# Minibinder designs against an SMI1/KNR4 family protein

A tryptophan near the C terminus was the most distinctive residue of the site on this target, an SMI1/KNR4 family protein. The site also took in a strand, a short helix and loops rich in acidic residues. The binder was a helical miniprotein of 63 residues. Every structure, gain, loss and tie described here was estimated by computation rather than measured.

Target sequence: MEKPNPITWNELKEFVNSIPEEFLNNNASILIEDESTARVLNEPFFKQEDVYFNVNDNDDYGTLKELTEVHNSEDDPFILADYQLLTPTGTPFLWSN

Starting binder: SDEEDAENLIIFEKLLRNPEKPSFLAGLARRIARKGGNKMTYREIVREVAKKVDLRRMLAEVQ

Predicted structure:
Amino acid sequence: MEKPNPITWNELKEFVNSIPEEFLNNNASILIEDESTARVLNEPFFKQEDVYFNVNDNDDYGTLKELTEVHNSEDDPFILADYQLLTPTGTPFLWSN
Amino acid sequence: SDEEDAENLIIFEKLLRNPEKPSFLAGLARRIARKGGNKMTYREIVREVAKKVDLRRMLAEVQ
């Protein structure tokens, strides 16, 4: 598969500003490759807390509060040195569920 | 207990509808499933999630 051609938030803003008036009241939706139906976008949000990830286990990520709650025992302690910042507070997201 | 498992499932599903929690909970659930050899039921995975985090407190925080 060819590498995707990503866009910036500024480029998305320009696209939205170009939408003809007759479509502005439609629900925003997204087409995902290999899916048969479009997904309606949910309300956008800004990340409220920093999110970290474990460099040794990509499924082990969360806020520091979440990570200290999960890694809470002698045989599974929280070790900050294993983690790096993934998503800073204020990062914008679109999402669909 | 069956009652406790049912309550945890309800709370877990409510948390999955909040944009801030699905990725964390999914990551934790995948880690748990992997350690169980990918032979665990959904109910069993959520039971183990509930042992690791306080699902009731987490739901209260996203209100």

Each design was compared with its parent sequence, the best found up to that point. Residues belong to the binder unless assigned to the target.

(1) G27H+R34N — predicted call: worse. In helix 2, Gly27 had grazed target Asp59 and Tyr61, while Arg34 had formed salt bridges with target Asp57 and Asp59. The variant could not be placed reliably. Histidine may have crowded the target loop, and neutral asparagine could not replace the charge pairs.

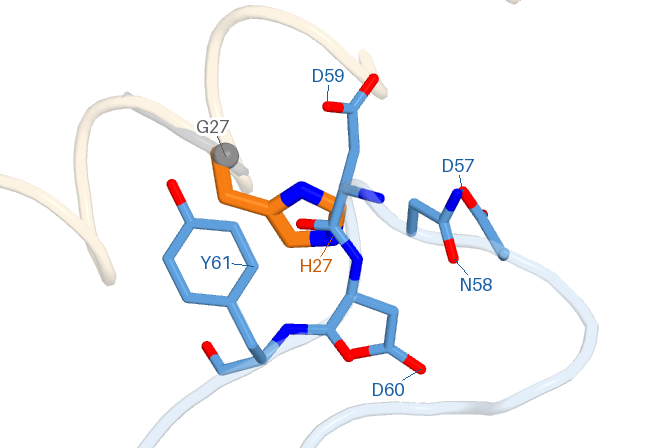
G27H laid onto the parent's pose beside target Asp57 to Tyr61, with the old side chain gray, the new one orange and target residues blue. The close-ups each come from a single predicted structure, whose polar contacts are dashed; the text counts only contacts that most of the models share.

(2) E20G+S23Y: no change in predicted binding. Loop residue Glu20 had rested on target Phe45 and paired with target Lys47, whereas glycine only brushed them. Tyr23 in helix 2 kept serine's packing and backbone hydrogen bond to target Tyr61, plausibly because a main-chain bond needs no particular side chain.

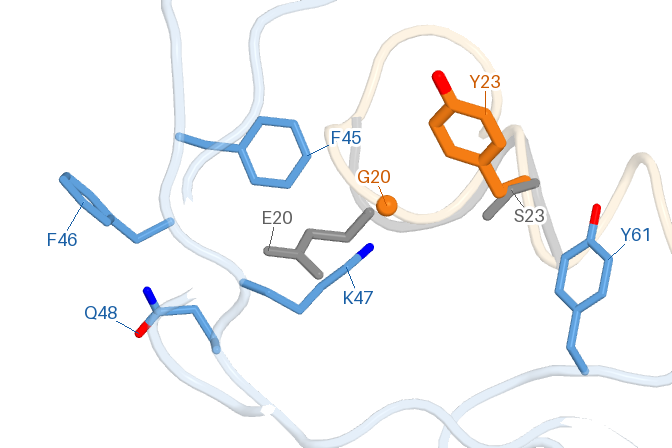
E20G+S23Y with target Phe45, Lys47 and Tyr61.

(3) With F24Q+R57Y applied, binding was predicted to fall. Phe24 in helix 2 had lain against target Glu66 and Val70, and Arg57 in helix 4 had paired with target Glu69, close to the like charge of target Lys65. No dependable pose emerged. Losing either the ring or the salt bridge could have been responsible.

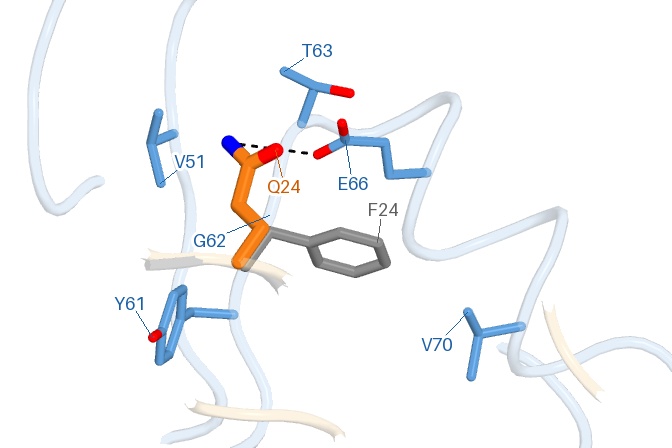
F24Q with target Glu66 and Val70.

(4) Computationally, the binder carrying R34M+D54V bound far less favorably than the parent sequence. Methionine had no charge to offer target Asp57 and Asp59. Valine may also have reshaped the loop where the Asp54 backbone had bonded to target Glu69, although the modelled complex was too uncertain to show this.

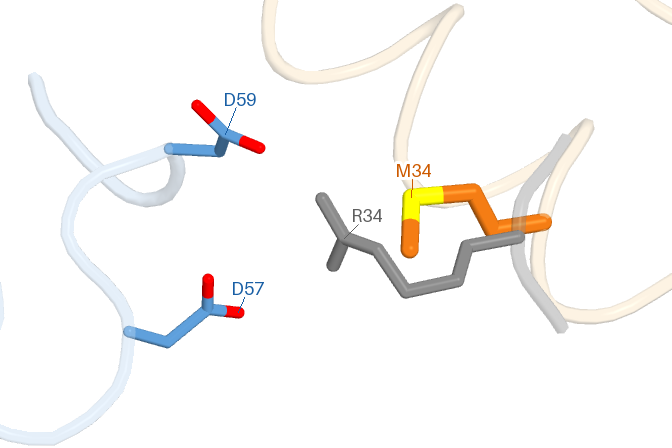
R34M with target Asp57 and Asp59.

(5) P22A+V53I — predicted call: better. Loop residue Val53 had touched target Glu69, and isoleucine, one carbon larger, reached target Val70 too. Position 22 in helix 2 made no lasting contact in either form. Meanwhile Glu20 left target Phe45 to pack against target Gln48 and bond to its backbone. Added nonpolar contact or an adjusted start to helix 2 may have helped, and both edits were carried forward.

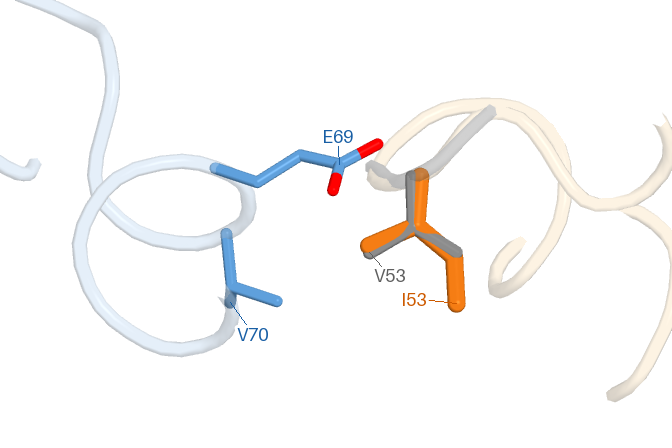
V53I with target Glu69 and Val70.

(6) E20Y+R30W: about the same predicted binding. Tyr20 lay against target Phe45 and Gln48 but gave up the bond to the latter's backbone. In helix 2, Arg30 had formed a salt bridge with target Asp59 and a hydrogen bond with target Tyr61. Tryptophan engaged only the aspartate, by packing and a hydrogen bond. Aromatic surface may have offset the lost polar contacts.

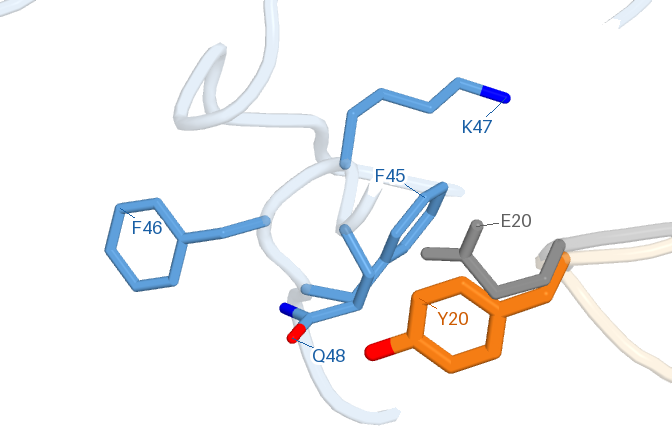
E20Y with target Phe45 and Gln48.

(7) With E20T+R34N applied, modelled binding was reduced. Thr20 lost the contacts with target Lys47 and Gln48 and merely skimmed target Glu66. Asn34 only grazed target Asp59, where arginine had bridged two aspartates. Both replacements were probably too short to engage the old partners.

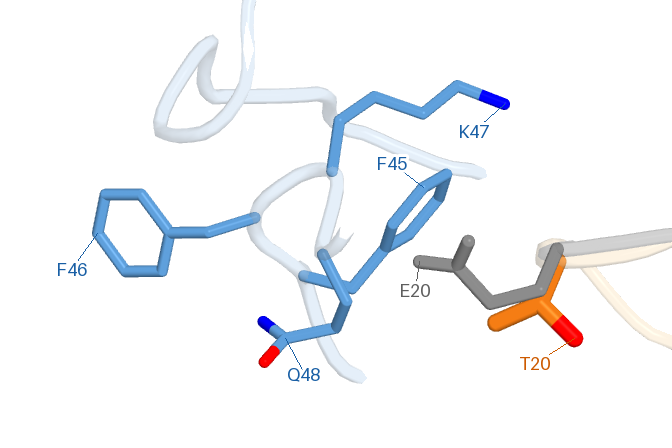
E20T with target Lys47 and Gln48.

(8) Computationally, R31D+E61G fared far worse than the parent sequence. Arg31 in helix 2 had paired with target Asp57 and Asp60, and Glu61 in helix 4 with target Lys65. The variant had no trustworthy pose. An aspartate facing the acidic loop would likely be repelled, while glycine removed another charge pair and may have loosened helix 4.

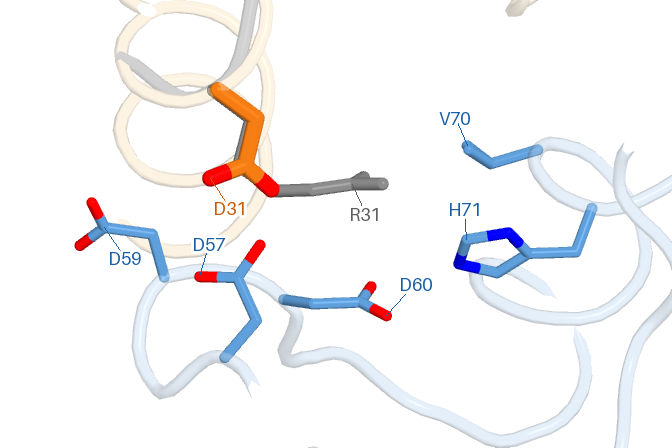
R31D laid onto the parent's pose near target Asp57, Asp59 and Asp60.

(9) R17N+E20Q — predicted call: better. Arg17 in helix 1 had scarcely reached target Trp95 and Asn97, whereas asparagine hydrogen-bonded to the latter. Gln20 bonded to the target backbone at Phe46 as well as Gln48. An amide can both donate and accept hydrogen bonds, which may have suited this exposed backbone better than a carboxylate. Both edits were kept.

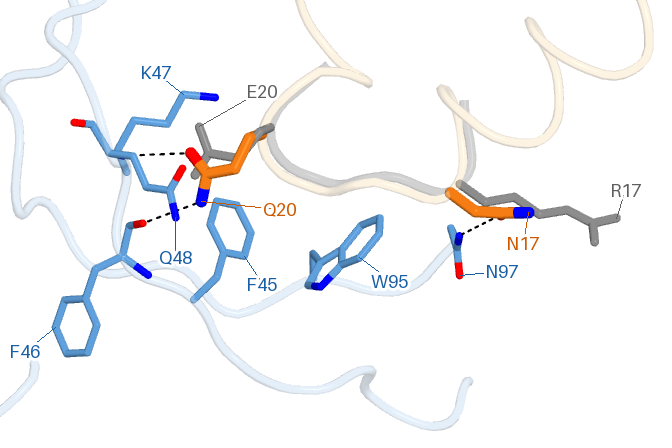
R17N+E20Q with target Phe46, Gln48, Trp95 and Asn97.

(10) F24H+R30V: a worse binder by prediction. His24 bonded to the backbone of target Tyr61 and touched target Gly62 and Glu66, but no longer covered target Val70. Val30 still met target Asp59, without arginine's salt bridge or its bond to target Tyr61. A new bond from the Pro19 backbone to target Lys47 apparently did not make up the difference.

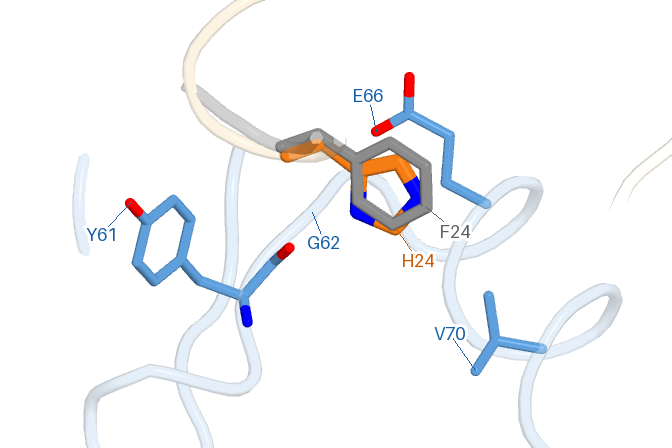
F24H with target Tyr61, Gly62, Glu66 and Val70.

(11) With P19S+R31Y applied, expected binding dropped sharply. Loop residue Pro19 had nestled against target Phe45 and Trp95, and small, polar serine offered those rings less surface. Tyrosine could not reproduce the salt bridges of Arg31. With no reliable structure for the variant, both explanations remained inferences.

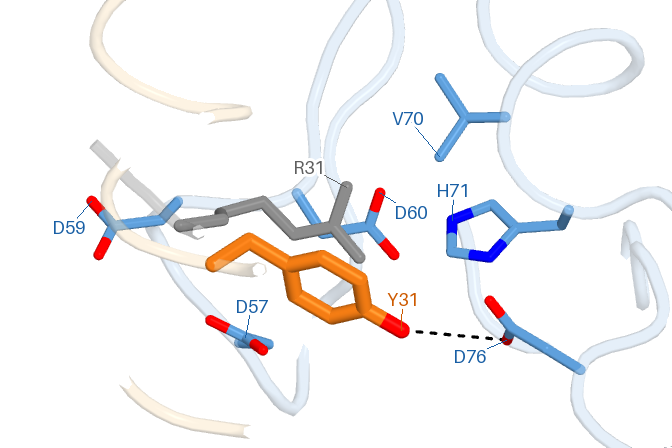
R31Y with target Asp57, Asp59 and Asp60.

(12) Computationally, the binder carrying F24M+R31Y bound much more poorly than the parent sequence. Met24 touched target Gly62 and Glu66 but missed target Val70, and Tyr31 kept only a glancing contact with target Asp57. Hydrogen bonds from Arg30 to target Tyr61 and from Asp54 to target Glu69 also disappeared. Together these losses seemed to outweigh new packing of Ile53 and Met58 against target Glu66.

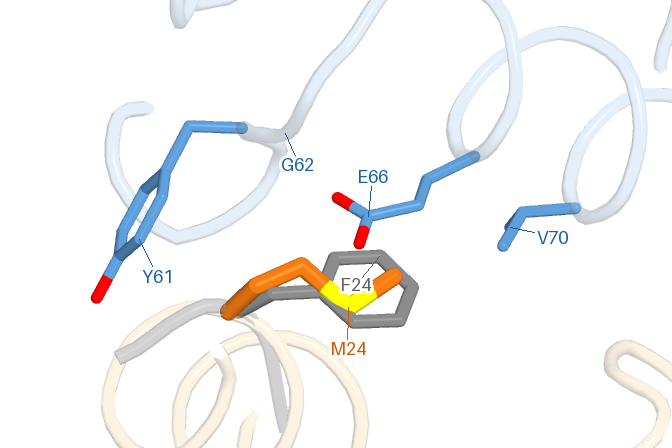
F24M with target Gly62, Glu66 and Val70.

(13) R30Q+R57Y — predicted call: worse. Gln30 stayed against target Asp59 but lost the salt bridge and the bond to target Tyr61. Tyr57 gave up target Glu69 and hardly met target Lys65, and the unedited Arg31 lost its pairing with target Asp57. Removing two positive charges probably weakened attraction to this acidic surface.

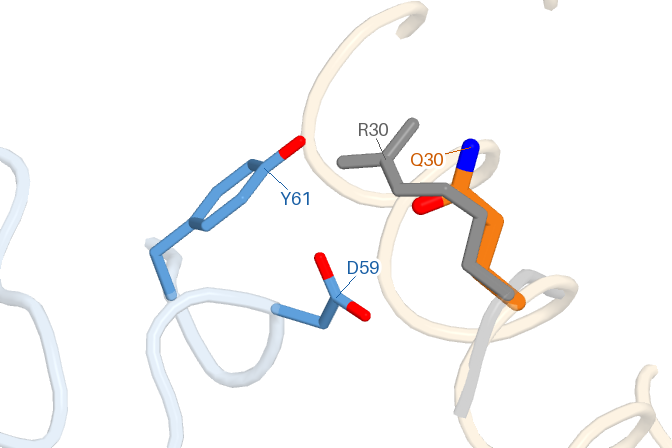
R30Q with target Asp59 and Tyr61.

(14) F24K+R31K: a far worse binder by prediction. The complex could not be modelled with confidence. Lys24 put a charge where a ring had covered the nonpolar target Val70, a likely penalty. Lys31 preserved the charge facing the target's aspartates, though without arginine's broad hydrogen-bonding group.

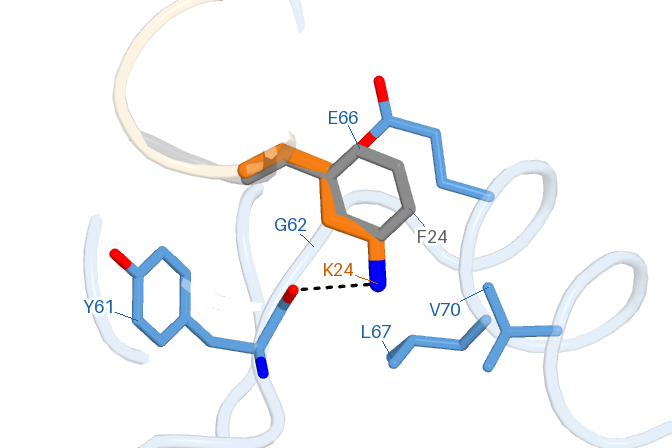
F24K with target Glu66, Leu67 and Val70.

(15) With N17R+S23G applied, predicted binding was maintained. Restoring Arg17 removed the bond to target Asn97. Gly23 kept its backbone bond to target Tyr61, but serine's packing and the Arg30 bond to that tyrosine were lost. New contacts from Pro19 and Gln20 to target Lys47, and from Phe24 to target Gly62, may have compensated. The parent sequence was retained.

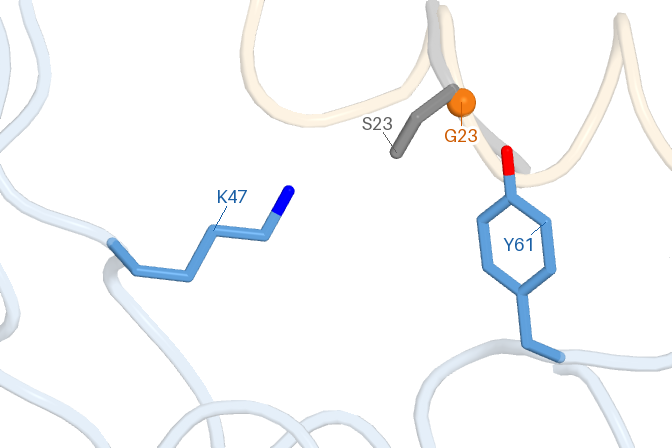
S23G with target Lys47 and Tyr61.

(16) Computationally, P19N+K21R bound more favorably than the parent sequence. Asn19 preserved proline's packing against target Phe45 and Trp95. At the start of helix 2, Lys21 had paired only with target Glu66. Arginine also packed against that residue and added a salt bridge to target Glu49, perhaps because its wider charged group could span both. The two edits were carried forward together.

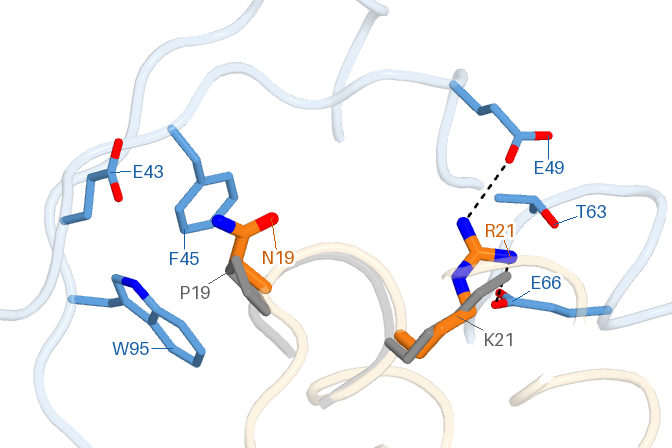
P19N+K21R with target Phe45, Glu49, Glu66 and Trp95.

(17) A6E+A26R — predicted call: better. Neither position 6 in helix 1 nor position 26 in helix 2 held a steady contact with the target, before or after. The contacts therefore did not explain the gain. Both edits joined the parent sequence.

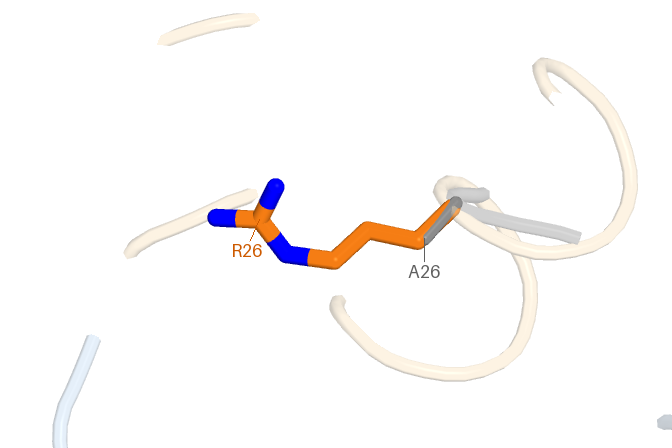
A26R, with no target residue near enough to be drawn.

(18) F24W+R30Q: a much weaker binder by prediction. No convincing pose was found. Tryptophan may have been too bulky for the space phenylalanine filled beside target Glu66 and Val70, while glutamine removed the charge that had paired with target Asp59.

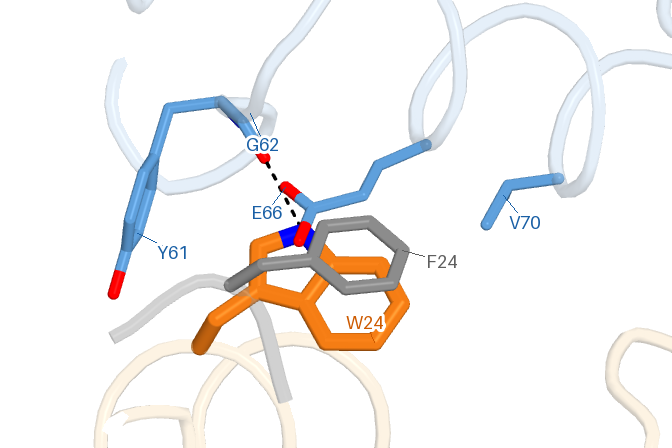
F24W with target Tyr61, Glu66 and Val70.

(19) With L28R+R31K applied, modelled binding stayed about level. In helix 2, Arg28 kept leucine's contact with target Val70 and added a salt bridge to target Asp60. Lys31 paired with target Asp57 instead of Asp60, and Ile53 lost contact with target Glu69. The two basic residues appeared to share the acidic loop, which hinted that F24K had been the main problem in design 14, although Arg28 may have masked a cost of R31K. Neither edit was adopted.

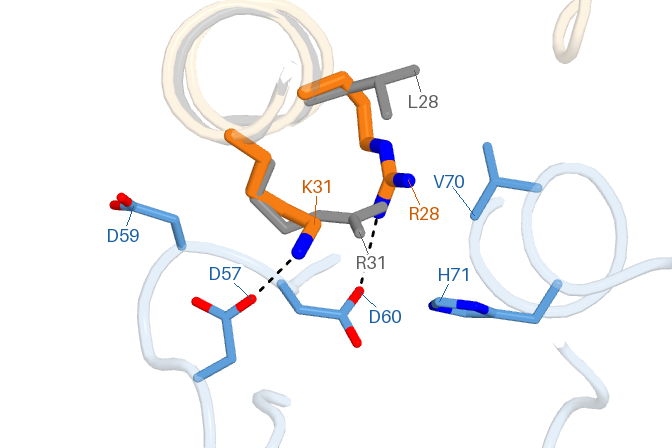
L28R+R31K with target Asp57, Asp59, Asp60 and Val70.

Design 17 was the best overall, with a confidently modelled interface and far better predicted binding than the start. It carried A6E+R17N+P19N+E20Q+K21R+P22A+A26R+V53I.

Final binder: SDEEDEENLIIFEKLLNNNQRASFLRGLARRIARKGGNKMTYREIVREVAKKIDLRRMLAEVQ

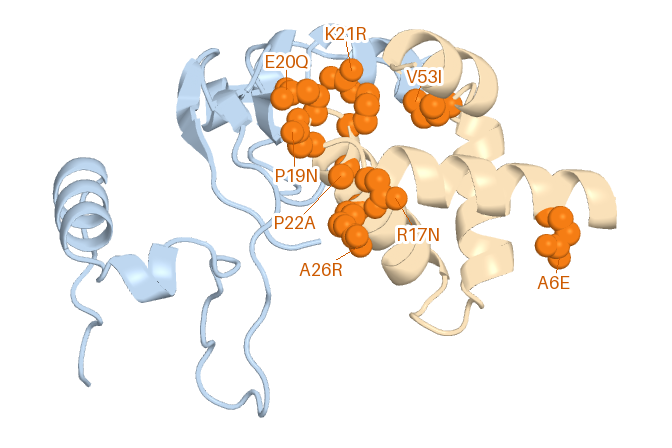
The final complex, with the target pale blue, the binder pale orange and side chains that differ from the start as orange spheres.

The predictions favored a positively charged face on helix 2, with Arg30, Arg31 and Arg34 meeting target Asp57, Asp59 and Asp60. Beside it they favored nonpolar cover for target Val70 from Phe24, Leu28 and Ile53. Salt bridges surrounded that patch, linking Arg21 to target Glu66, Arg57 to target Glu69 and Glu61 to target Lys65. The improved designs also carried amides, with Gln20 bonding to the target backbone at Phe46 and Gln48, Asn17 bonding to target Asn97, and Asn19 resting against target Phe45 and Trp95. Position 23 bonded through its backbone and tolerated both glycine and tyrosine.

Because the edits came in pairs, no single residue's contribution was isolated. Even so, predicted binding fell in every design that replaced Phe24 or removed the positive charge at position 31, 34 or 57. At position 30, tryptophan was the only replacement found in a design that held level. The predictions thus favored keeping phenylalanine at 24, and avoiding acidic or short neutral side chains opposite the target's aspartates.